The target was a carrier domain-containing protein from Verrucomicrobiales.

Target sequence: MNVTQTVLEFFDSRGGLPGSTEQEKLACAYLDAKVIDSMGIIDMISHFEDTFGIRFEADDMQSEEFQTVGGLVQVIEKLRAAA

Starting minibinder sequence: NEEEEEEIKRLEKRFKKVMKQARKVLEENGVSEREIDRIPFMFKLAFRLAESPEEMRRVITNFVKFVKRIIAKRAKKKGGGGDEEEEEEEEEKQ

Folding the sequences together gives this model.
């Protein structure tokens, strides 16, 4: 399963990301850009944990990587490799 | 929207209080350090994204419910120990 495409599809289903290219979408600071709402973030975390068989820890969610879509992809990939 | 602003401040204070209480209760029930950090932080992110008192109340309510479910599961394991015992409080469903 392609992590990048799965993450992008998640955001597409919720109104999409700003940007015309994949690279621009990956650069989005989605926590600051109001592209996801309060319960949406809980759904997102649960969804990716179930989909990829991972668990986000507090340190992962506090990381700078977690702040952008592309960074989120990298966090997920790291956690998958360690699973 | 003076009323709304005042309610937001009350909800912010309530959330901080609930988080502090939740951490304490989770610790008292033997929940791992990782879960004690992870679960409140998940809801802290959700609360940061809330844009209305209704959303804030929903986050707080769901956080409290989530913590109570963890406590209930821990109480079952704690009481169970490996052998099933009937307790005054609650009978486990088998």
């Amino acid at each position: 399963m392609n992590v990048t495409q799965t993450v992008l599809e998640f955001f597409d289903s919720r109104g999409g990301l700003p940007g015309s290219t994949e690279q621009e979408k990956l650069a989005c600071a989605y926590l600051d850009a109001k592209v996801i709402d309060s319960m949406g973030i809980i759904d997102m975390i649960s969804h990716f944990e179930d989909t990829f068989g991972i668990r986000f820890e507090a340190d992962d969610m506090q990381s700078e990587e977690f702040q952008t879509v592309g960074g989120l992809v990298q966090v997920i990939e790291k956690l998958r490799a360690a699973a | 929207n003076e009323e709304e602003e005042e309610e937001i401040k009350r909800l912010e204070k309530r959330f901080k209080k609930v988080m502090k209480q939740a951490r304490k209760v989770l610790e008292e029930n033997g929940v791992s350090e990782r879960e004690i950090d992870r679960i409140p932080f998940m809801f802290k992110l959700a609360f940061r994204l809330a844009e209305s008192p209704e959303e804030m109340r929903r986050v707080i309510t769901n956080f409290v419910k989530f913590v109570k479910r963890i406590i209930a599961k821990r109480a079952k394991k704690k009481g169970g120990g490996g052998d099933e015992e009937e307790e005054e409080e609650e009978e486990e469903k088998q």

All structures and binding outcomes described here came from computational predictions of the complex, and none was measured.

The first variant brought D37I, R38D, L45V and R48F to the starting design, which served as the baseline. If these swaps were made, binding would probably be severely compromised. The binder's Arg38 had formed a salt bridge with target Glu49 and a hydrogen bond to the backbone of target Phe56, while binder Leu45 had rested on target Ile41. The variant could not be placed reliably on the target. An aspartate facing Glu49 may have turned attraction into repulsion, although the swaps were not separated.

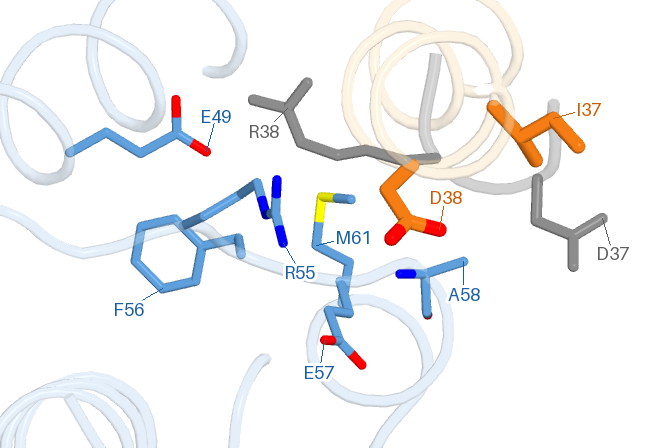
R38D and D37I are shown near target Glu49, Arg55, Phe56 and Ala58, with old side chains gray, new ones orange and target residues blue. The close-ups each come from a single predicted structure, whose polar contacts are dashed; the discussion ignores those that don't recur across predictions.

The variant with A46W and R58V gave a large loss in predicted affinity, with no dependable bound structure. Binder Ala46 had sat against target Ser38 and Ile42, whereas binder Arg58 had only grazed target Met39. A plausible reading is that tryptophan was too bulky for a spot where the binder's helix lay close to the target.

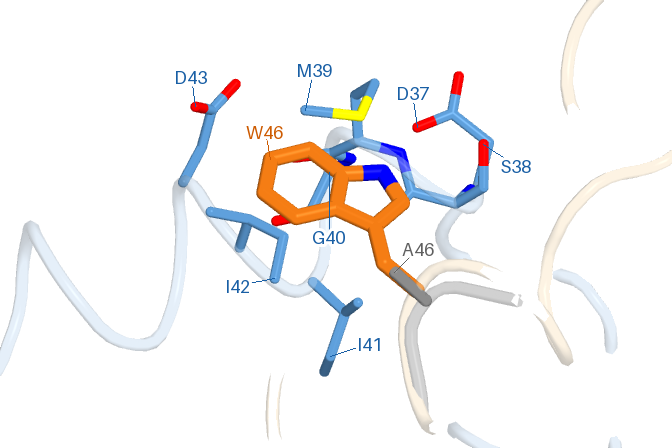
A46W is overlaid on the baseline's pose, beside target Ser38, Met39, Ile41 and Ile42.

Together, R34Y, F43I, A46T and A50Y greatly weakened predicted binding and left the binder's placement uncertain. Its Phe43 and Ala46 had both leaned on target Ile42, and its Arg34 and Ala50 had brushed target Glu57 and Ser38, respectively. Enlarging both alanines may have crowded the surface around Ser38, but no single swap could be blamed.

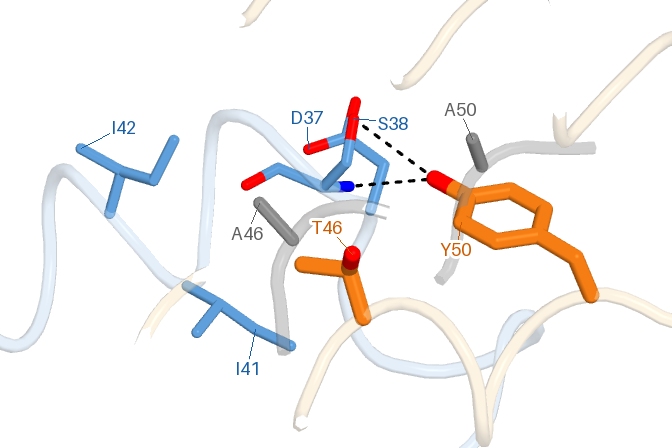
A46T and A50Y appear with target Asp37, Ser38, Ile41 and Ile42.

With A50S and R58A in place, binding would probably be much the same. Before and after, binder position 50 only skimmed target Ser38, and position 58 only skimmed target Met39. Even the long arginine apparently contributed little in this setting. The baseline was kept.

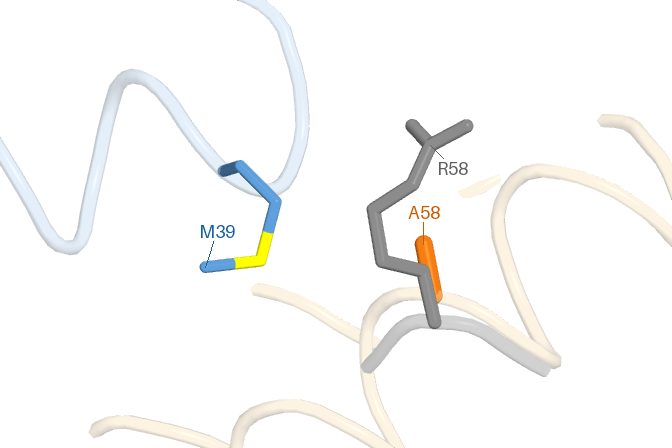
R58A is shown next to target Met39.

Combining R34M, R38Y, L49K and A50M led to a steep drop in predicted affinity, and no convincing complex emerged. Tyrosine could not reproduce the salt bridge from binder Arg38 to target Glu49. Lysine, meanwhile, introduced a charge where binder Leu49 had covered target Asp37, Ser38 and the hydrophobic Ile41. Either could have been costly, as could the more peripheral methionines.

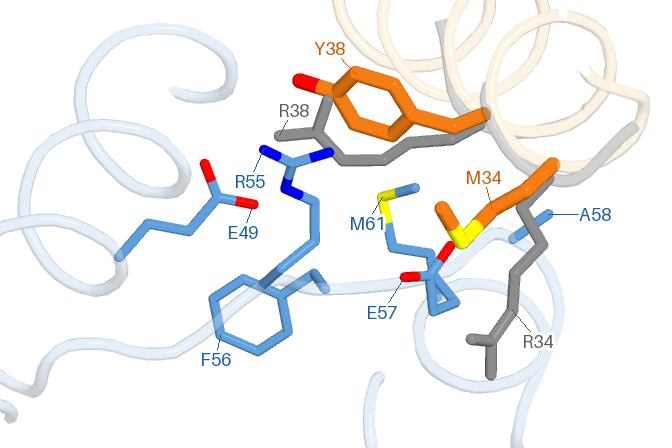
R38Y and R34M are superimposed on the baseline's pose near target Glu49, Arg55, Phe56 and Glu57.

R34K and E51Q left predicted binding essentially unchanged and were not retained. Lysine at binder position 34 kept the faint contact with target Glu57. Glutamine at position 51 gave up a salt bridge to target Lys34, suggesting that this pairing was dispensable here. Salt bridges open to water often add little, since water also stabilizes the separated charges.

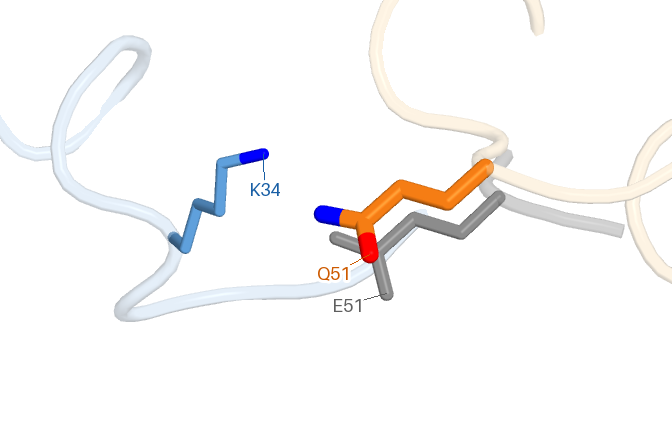
E51Q is drawn with target Lys34.

If R34H and R58L were introduced, binding would likely be about the same. Binder His34 grazed target Glu57 as the arginine had, and binder Leu58 made no lasting contact with the target. Neither arginine seemed essential to the starting design, which remained the baseline.

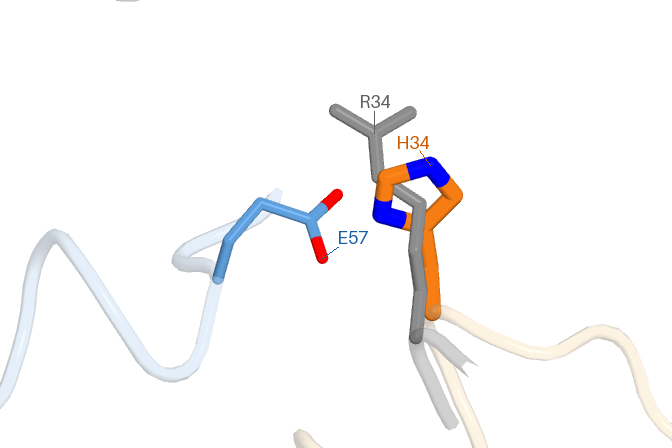
R34H appears beside target Glu57.

The variant carrying E35L and L49N showed a large predicted affinity loss and had no trustworthy bound arrangement. Binder Glu35 had paired with target Arg55, and binder Leu49 had lain against target Ile41. The swaps thus offered a nonpolar side chain to a charged partner and a polar one to a nonpolar partner, and either mismatch may have mattered.

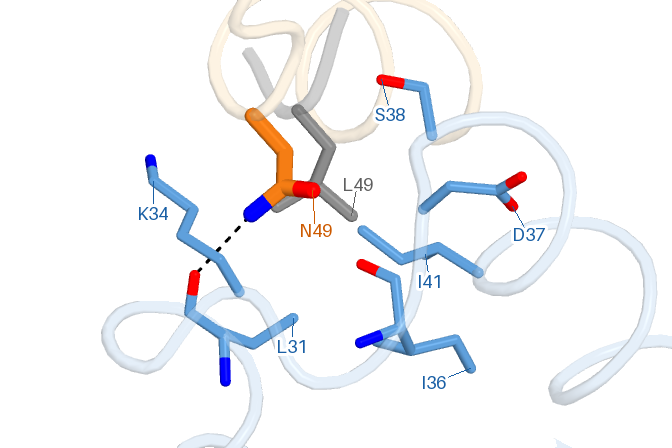
L49N is shown among target Leu31, Asp37, Ser38 and Ile41.

L45M and E90D strengthened predicted binding, and this variant became the baseline. Binder Leu45 had contacted target Ile41, while the longer, more flexible methionine also reached target Met61 and Phe66. A close approach between the like charges of binder Glu55 and target Asp37 disappeared as well. Binder position 90 lay in a loop without stable target contact, so fuller coverage of the hydrophobic patch was the likelier explanation, though it was not tested alone.

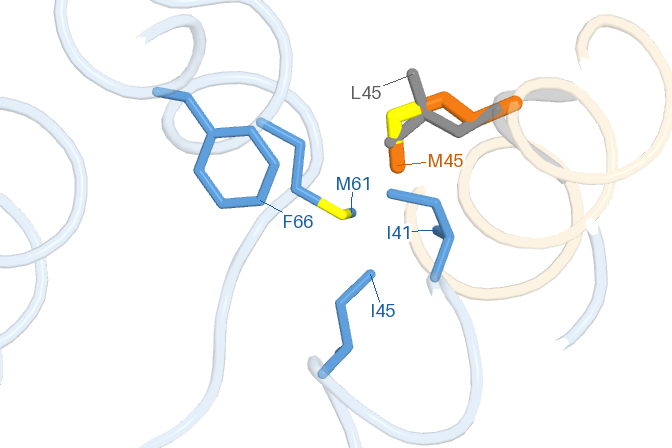
L45M is shown with target Ile41, Ile45, Met61 and Phe66.

Were F41T, M45L, L49Y and N62R applied to that baseline, binding would probably be improved. Binder Leu49 had lain along target Asp32, Ala33, Asp37, Ser38 and Ile41. Tyrosine kept Ile41, reached target Leu31 and hydrogen-bonded to Asp32, a good use of a nonpolar ring with a polar tip. Binder Arg62 kept the asparagine's contact with target Met39, adding contact with target Ile42 and a salt bridge to target Asp43.

Binder Thr41 touched target Ala58 as well as Met61 and Gln62, the phenylalanine's former partners. The restored Leu45 held target Ile41 and Phe66 but let go of Met61. Elsewhere, binder Met42 lost target Ile42, and binder Glu55 again approached target Asp37. The new polar bonds may have outweighed these costs, but the gain belonged to the whole set, which became the baseline.

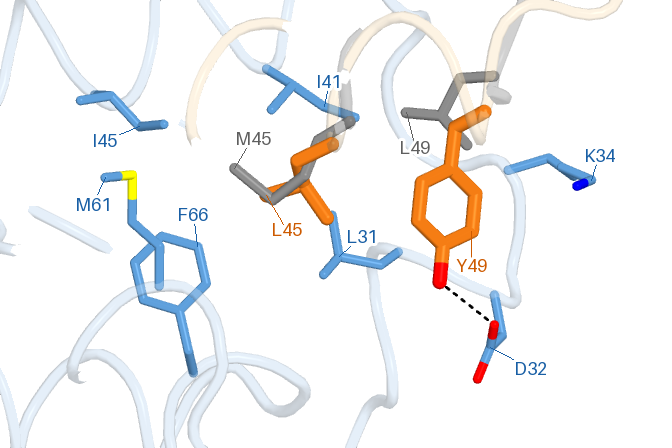
L49Y and M45L appear with target Leu31, Asp32, Ile41, Met61 and Phe66.

For R34M, R38E, T41V and V59H, the prediction was a heavy loss of affinity, with no reliable placement of the binder. Its Thr41 had nestled against target Ala58, Met61 and Gln62, and its Val59 had lightly touched target Ser38 and Met39. Once again an acid replaced binder Arg38 opposite target Glu49, making charge repulsion a reasonable suspect among several.

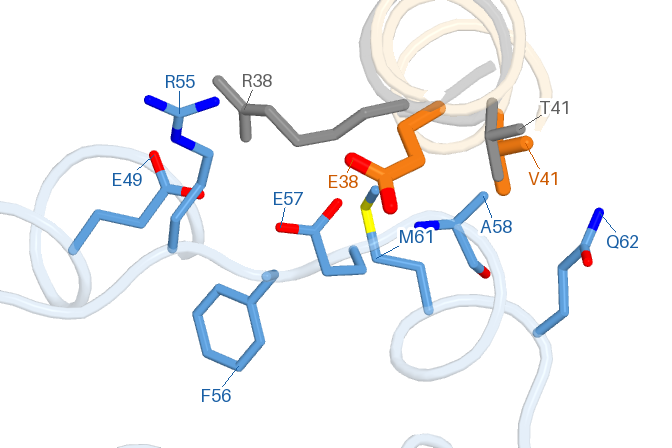
R38E and T41V are laid over the baseline's pose near target Glu49, Arg55, Ala58 and Gln62.

A50K and E51H sharply weakened modelled binding. Binder Lys50 lost the alanine's slight contact with target Ser38. Binder His51 abandoned the salt bridge to target Lys34 and settled against target Asp37 and Ser38, hydrogen-bonding to the serine. The backbone of binder Ala46 also bonded to that serine, while binder Arg58 came away from target Met39. Because E51Q had earlier removed the same bridge harmlessly, these contacts did not readily explain so large a loss.

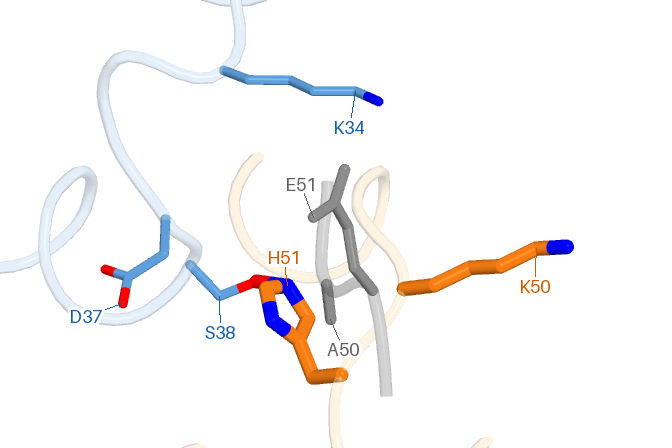
E51H and A50K are drawn with target Lys34, Asp37 and Ser38.

If E35K and Y49N were made, binding would probably suffer. Binder Lys35 lost the salt bridge to target Arg55, whose charge it now shared. Binder Asn49 still touched target Ile41 and hydrogen-bonded to the target backbone at Leu31, Ile36 and Ser38, but it lacked the tyrosine's bond to Asp32. Binder Leu45 and Arg58 also slipped off target Ile41 and Met39, respectively. The new hydrogen bonds apparently did not make up for the lost packing and charge pairing.

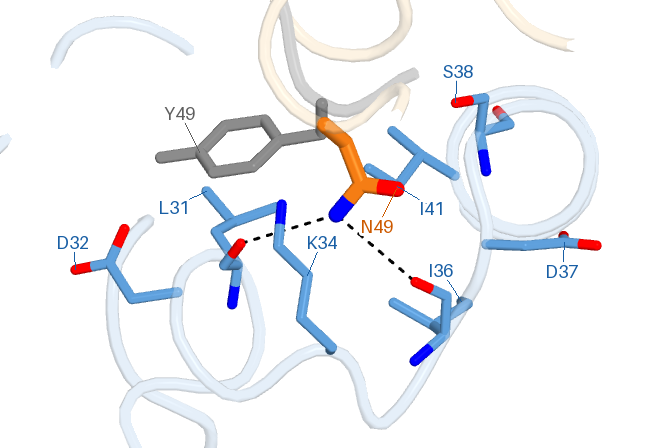
Y49N is shown among target Leu31, Asp32, Ile36, Ser38 and Ile41.

The M42A and F43Y variant came out about level in predicted affinity and was not carried forward. Binder Met42 had pressed against target Ile45 and Met61, which alanine scarcely reached, while binder Tyr43 preserved the aromatic contact with target Ile42. Among other shifts, binder Arg34 gained a salt bridge to target Glu57, binder Leu45 reached target Leu31, and binder Arg38 lost its hydrogen bond to target Phe56. Gains and losses may have cancelled.

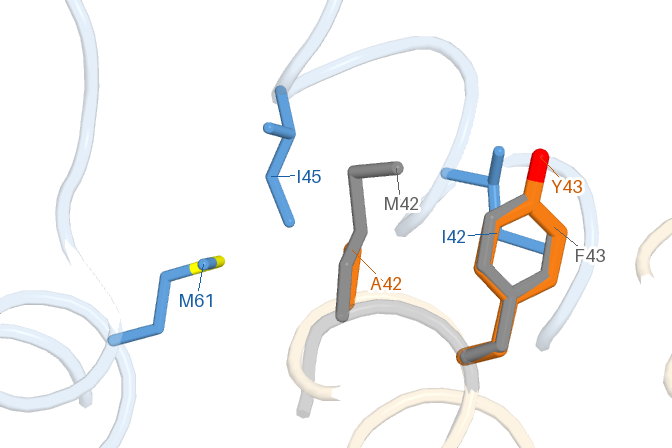
M42A and F43Y appear beside target Ile42, Ile45 and Met61.

E55Q and E89D left computed binding about where it was, so the baseline stood. Glutamine at binder position 55 removed the like-charge encounter with target Asp37, and binder Arg34 paired with target Glu57. Binder position 89 had no persistent contact in either form. The repulsion that was relieved had perhaps been mild to begin with.

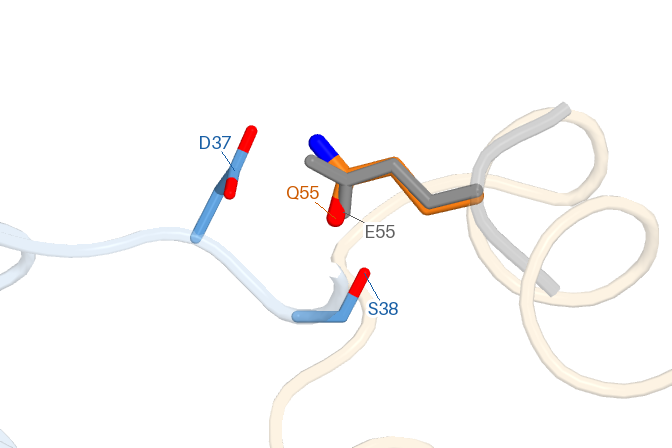
E55Q is drawn near target Asp37 and Ser38.

With E35I and E55L, binding would be expected to weaken. Binder Ile35 no longer engaged target Arg55, and binder Leu55 only brushed target Asp37 and Met39, although binder Arg34 gained its bridge to target Glu57. Since neutralizing position 55 had just been tolerated, the missing Glu35 salt bridge was the more likely cause, though a cost from the leucine could not be excluded.

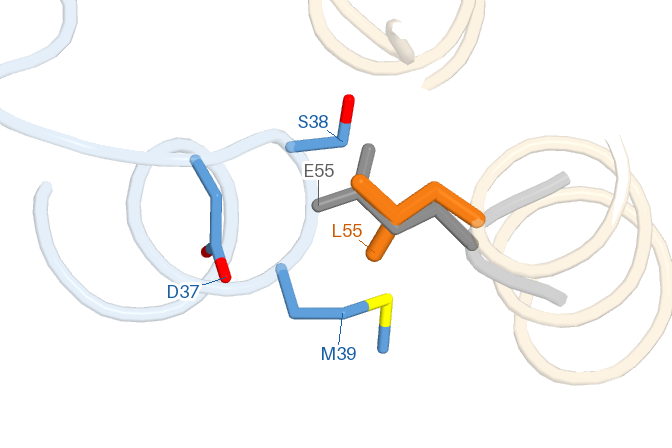
E55L is shown with target Asp37, Ser38 and Met39.

The variant with V31L and E86D yielded a gain in predicted affinity and became the baseline. Both swaps lay in binder loops, and neither position held a consistent target contact before or after. At the interface, binder Arg38 lost its hydrogen bond to the backbone of target Phe56. The contacts did not explain this improvement.

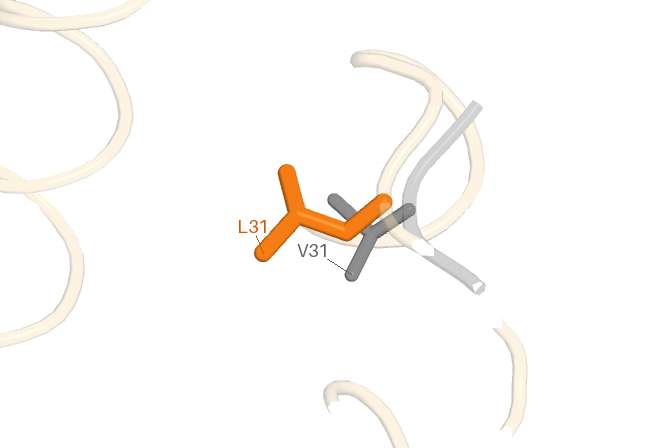
V31L is shown on the binder, with no target residue near enough to draw.

M42A and E55Q weakened predicted binding and were not adopted. Binder Ala42 kept target Met61 but lost Ile45, and binder Gln55 traded proximity to target Asp37 for a glancing contact with Ser38. Binder Arg38 regained its hydrogen bond to target Phe56 while ceasing to pack against it. Each swap had been tolerated with another partner on the previous baseline, so their effects appeared to depend on context.

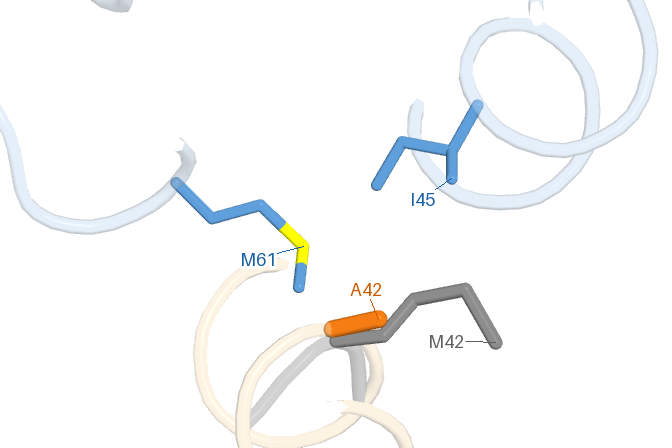
M42A appears next to target Ile45 and Met61.

The best design overall therefore carried V31L, F41T, L49Y, N62R, E86D and E90D, with position 45 returned to leucine. It was predicted to bind far better than the starting design, and its interface was modelled with confidence.

Final sequence: NEEEEEEIKRLEKRFKKVMKQARKVLEENGLSEREIDRIPTMFKLAFRYAESPEEMRRVITRFVKFVKRIIAKRAKKKGGGGDEEDEEEDEEKQ

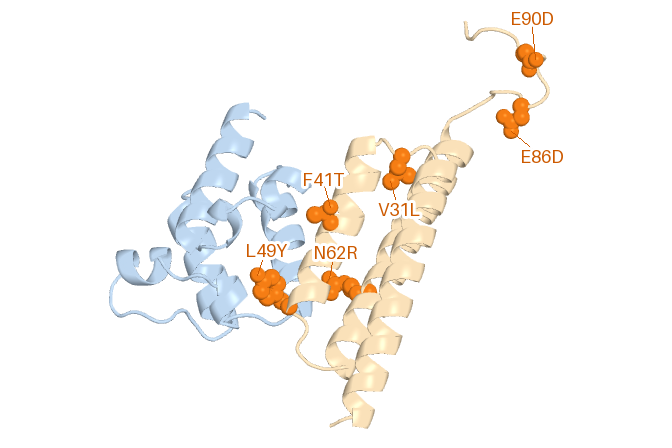
The whole final complex is shown with the target pale blue, the binder pale orange and side chains that differ from the start as orange spheres.

For this target, the predictions favored a binder helix that covered a hydrophobic patch and met the surrounding charges with opposite ones. At the center, binder Met42 lay on target Ile45 and Met61, binder Phe43 on Ile42, and binder Leu45 on Ile41 and Phe66. Nonpolar side chains suited these positions, with methionine also accepted at 45 and tyrosine at 43. Every improved design kept the small Ala46 against target Ser38 and Ile42. The favored combination also placed binder Thr41 against target Ala58, Met61 and Gln62, and used side chains able both to pack and to form polar bonds: Tyr49 toward target Ile41 and Asp32, and Arg62, on the next helix, toward target Met39 and Asp43.

At the edge, the predictions favored keeping binder Arg38 opposite target Glu49 and binder Glu35 opposite target Arg55. Every variant that replaced either fared worse, as did every one that enlarged binder Ala46, put a bulky residue at position 50, or put lysine or asparagine at 49. Those are the changes to avoid, bearing in mind that each came with other swaps. Binder positions 34 and 58 appeared more forgiving, and removing the negative charge at 55 brought no predicted benefit in the combinations tried.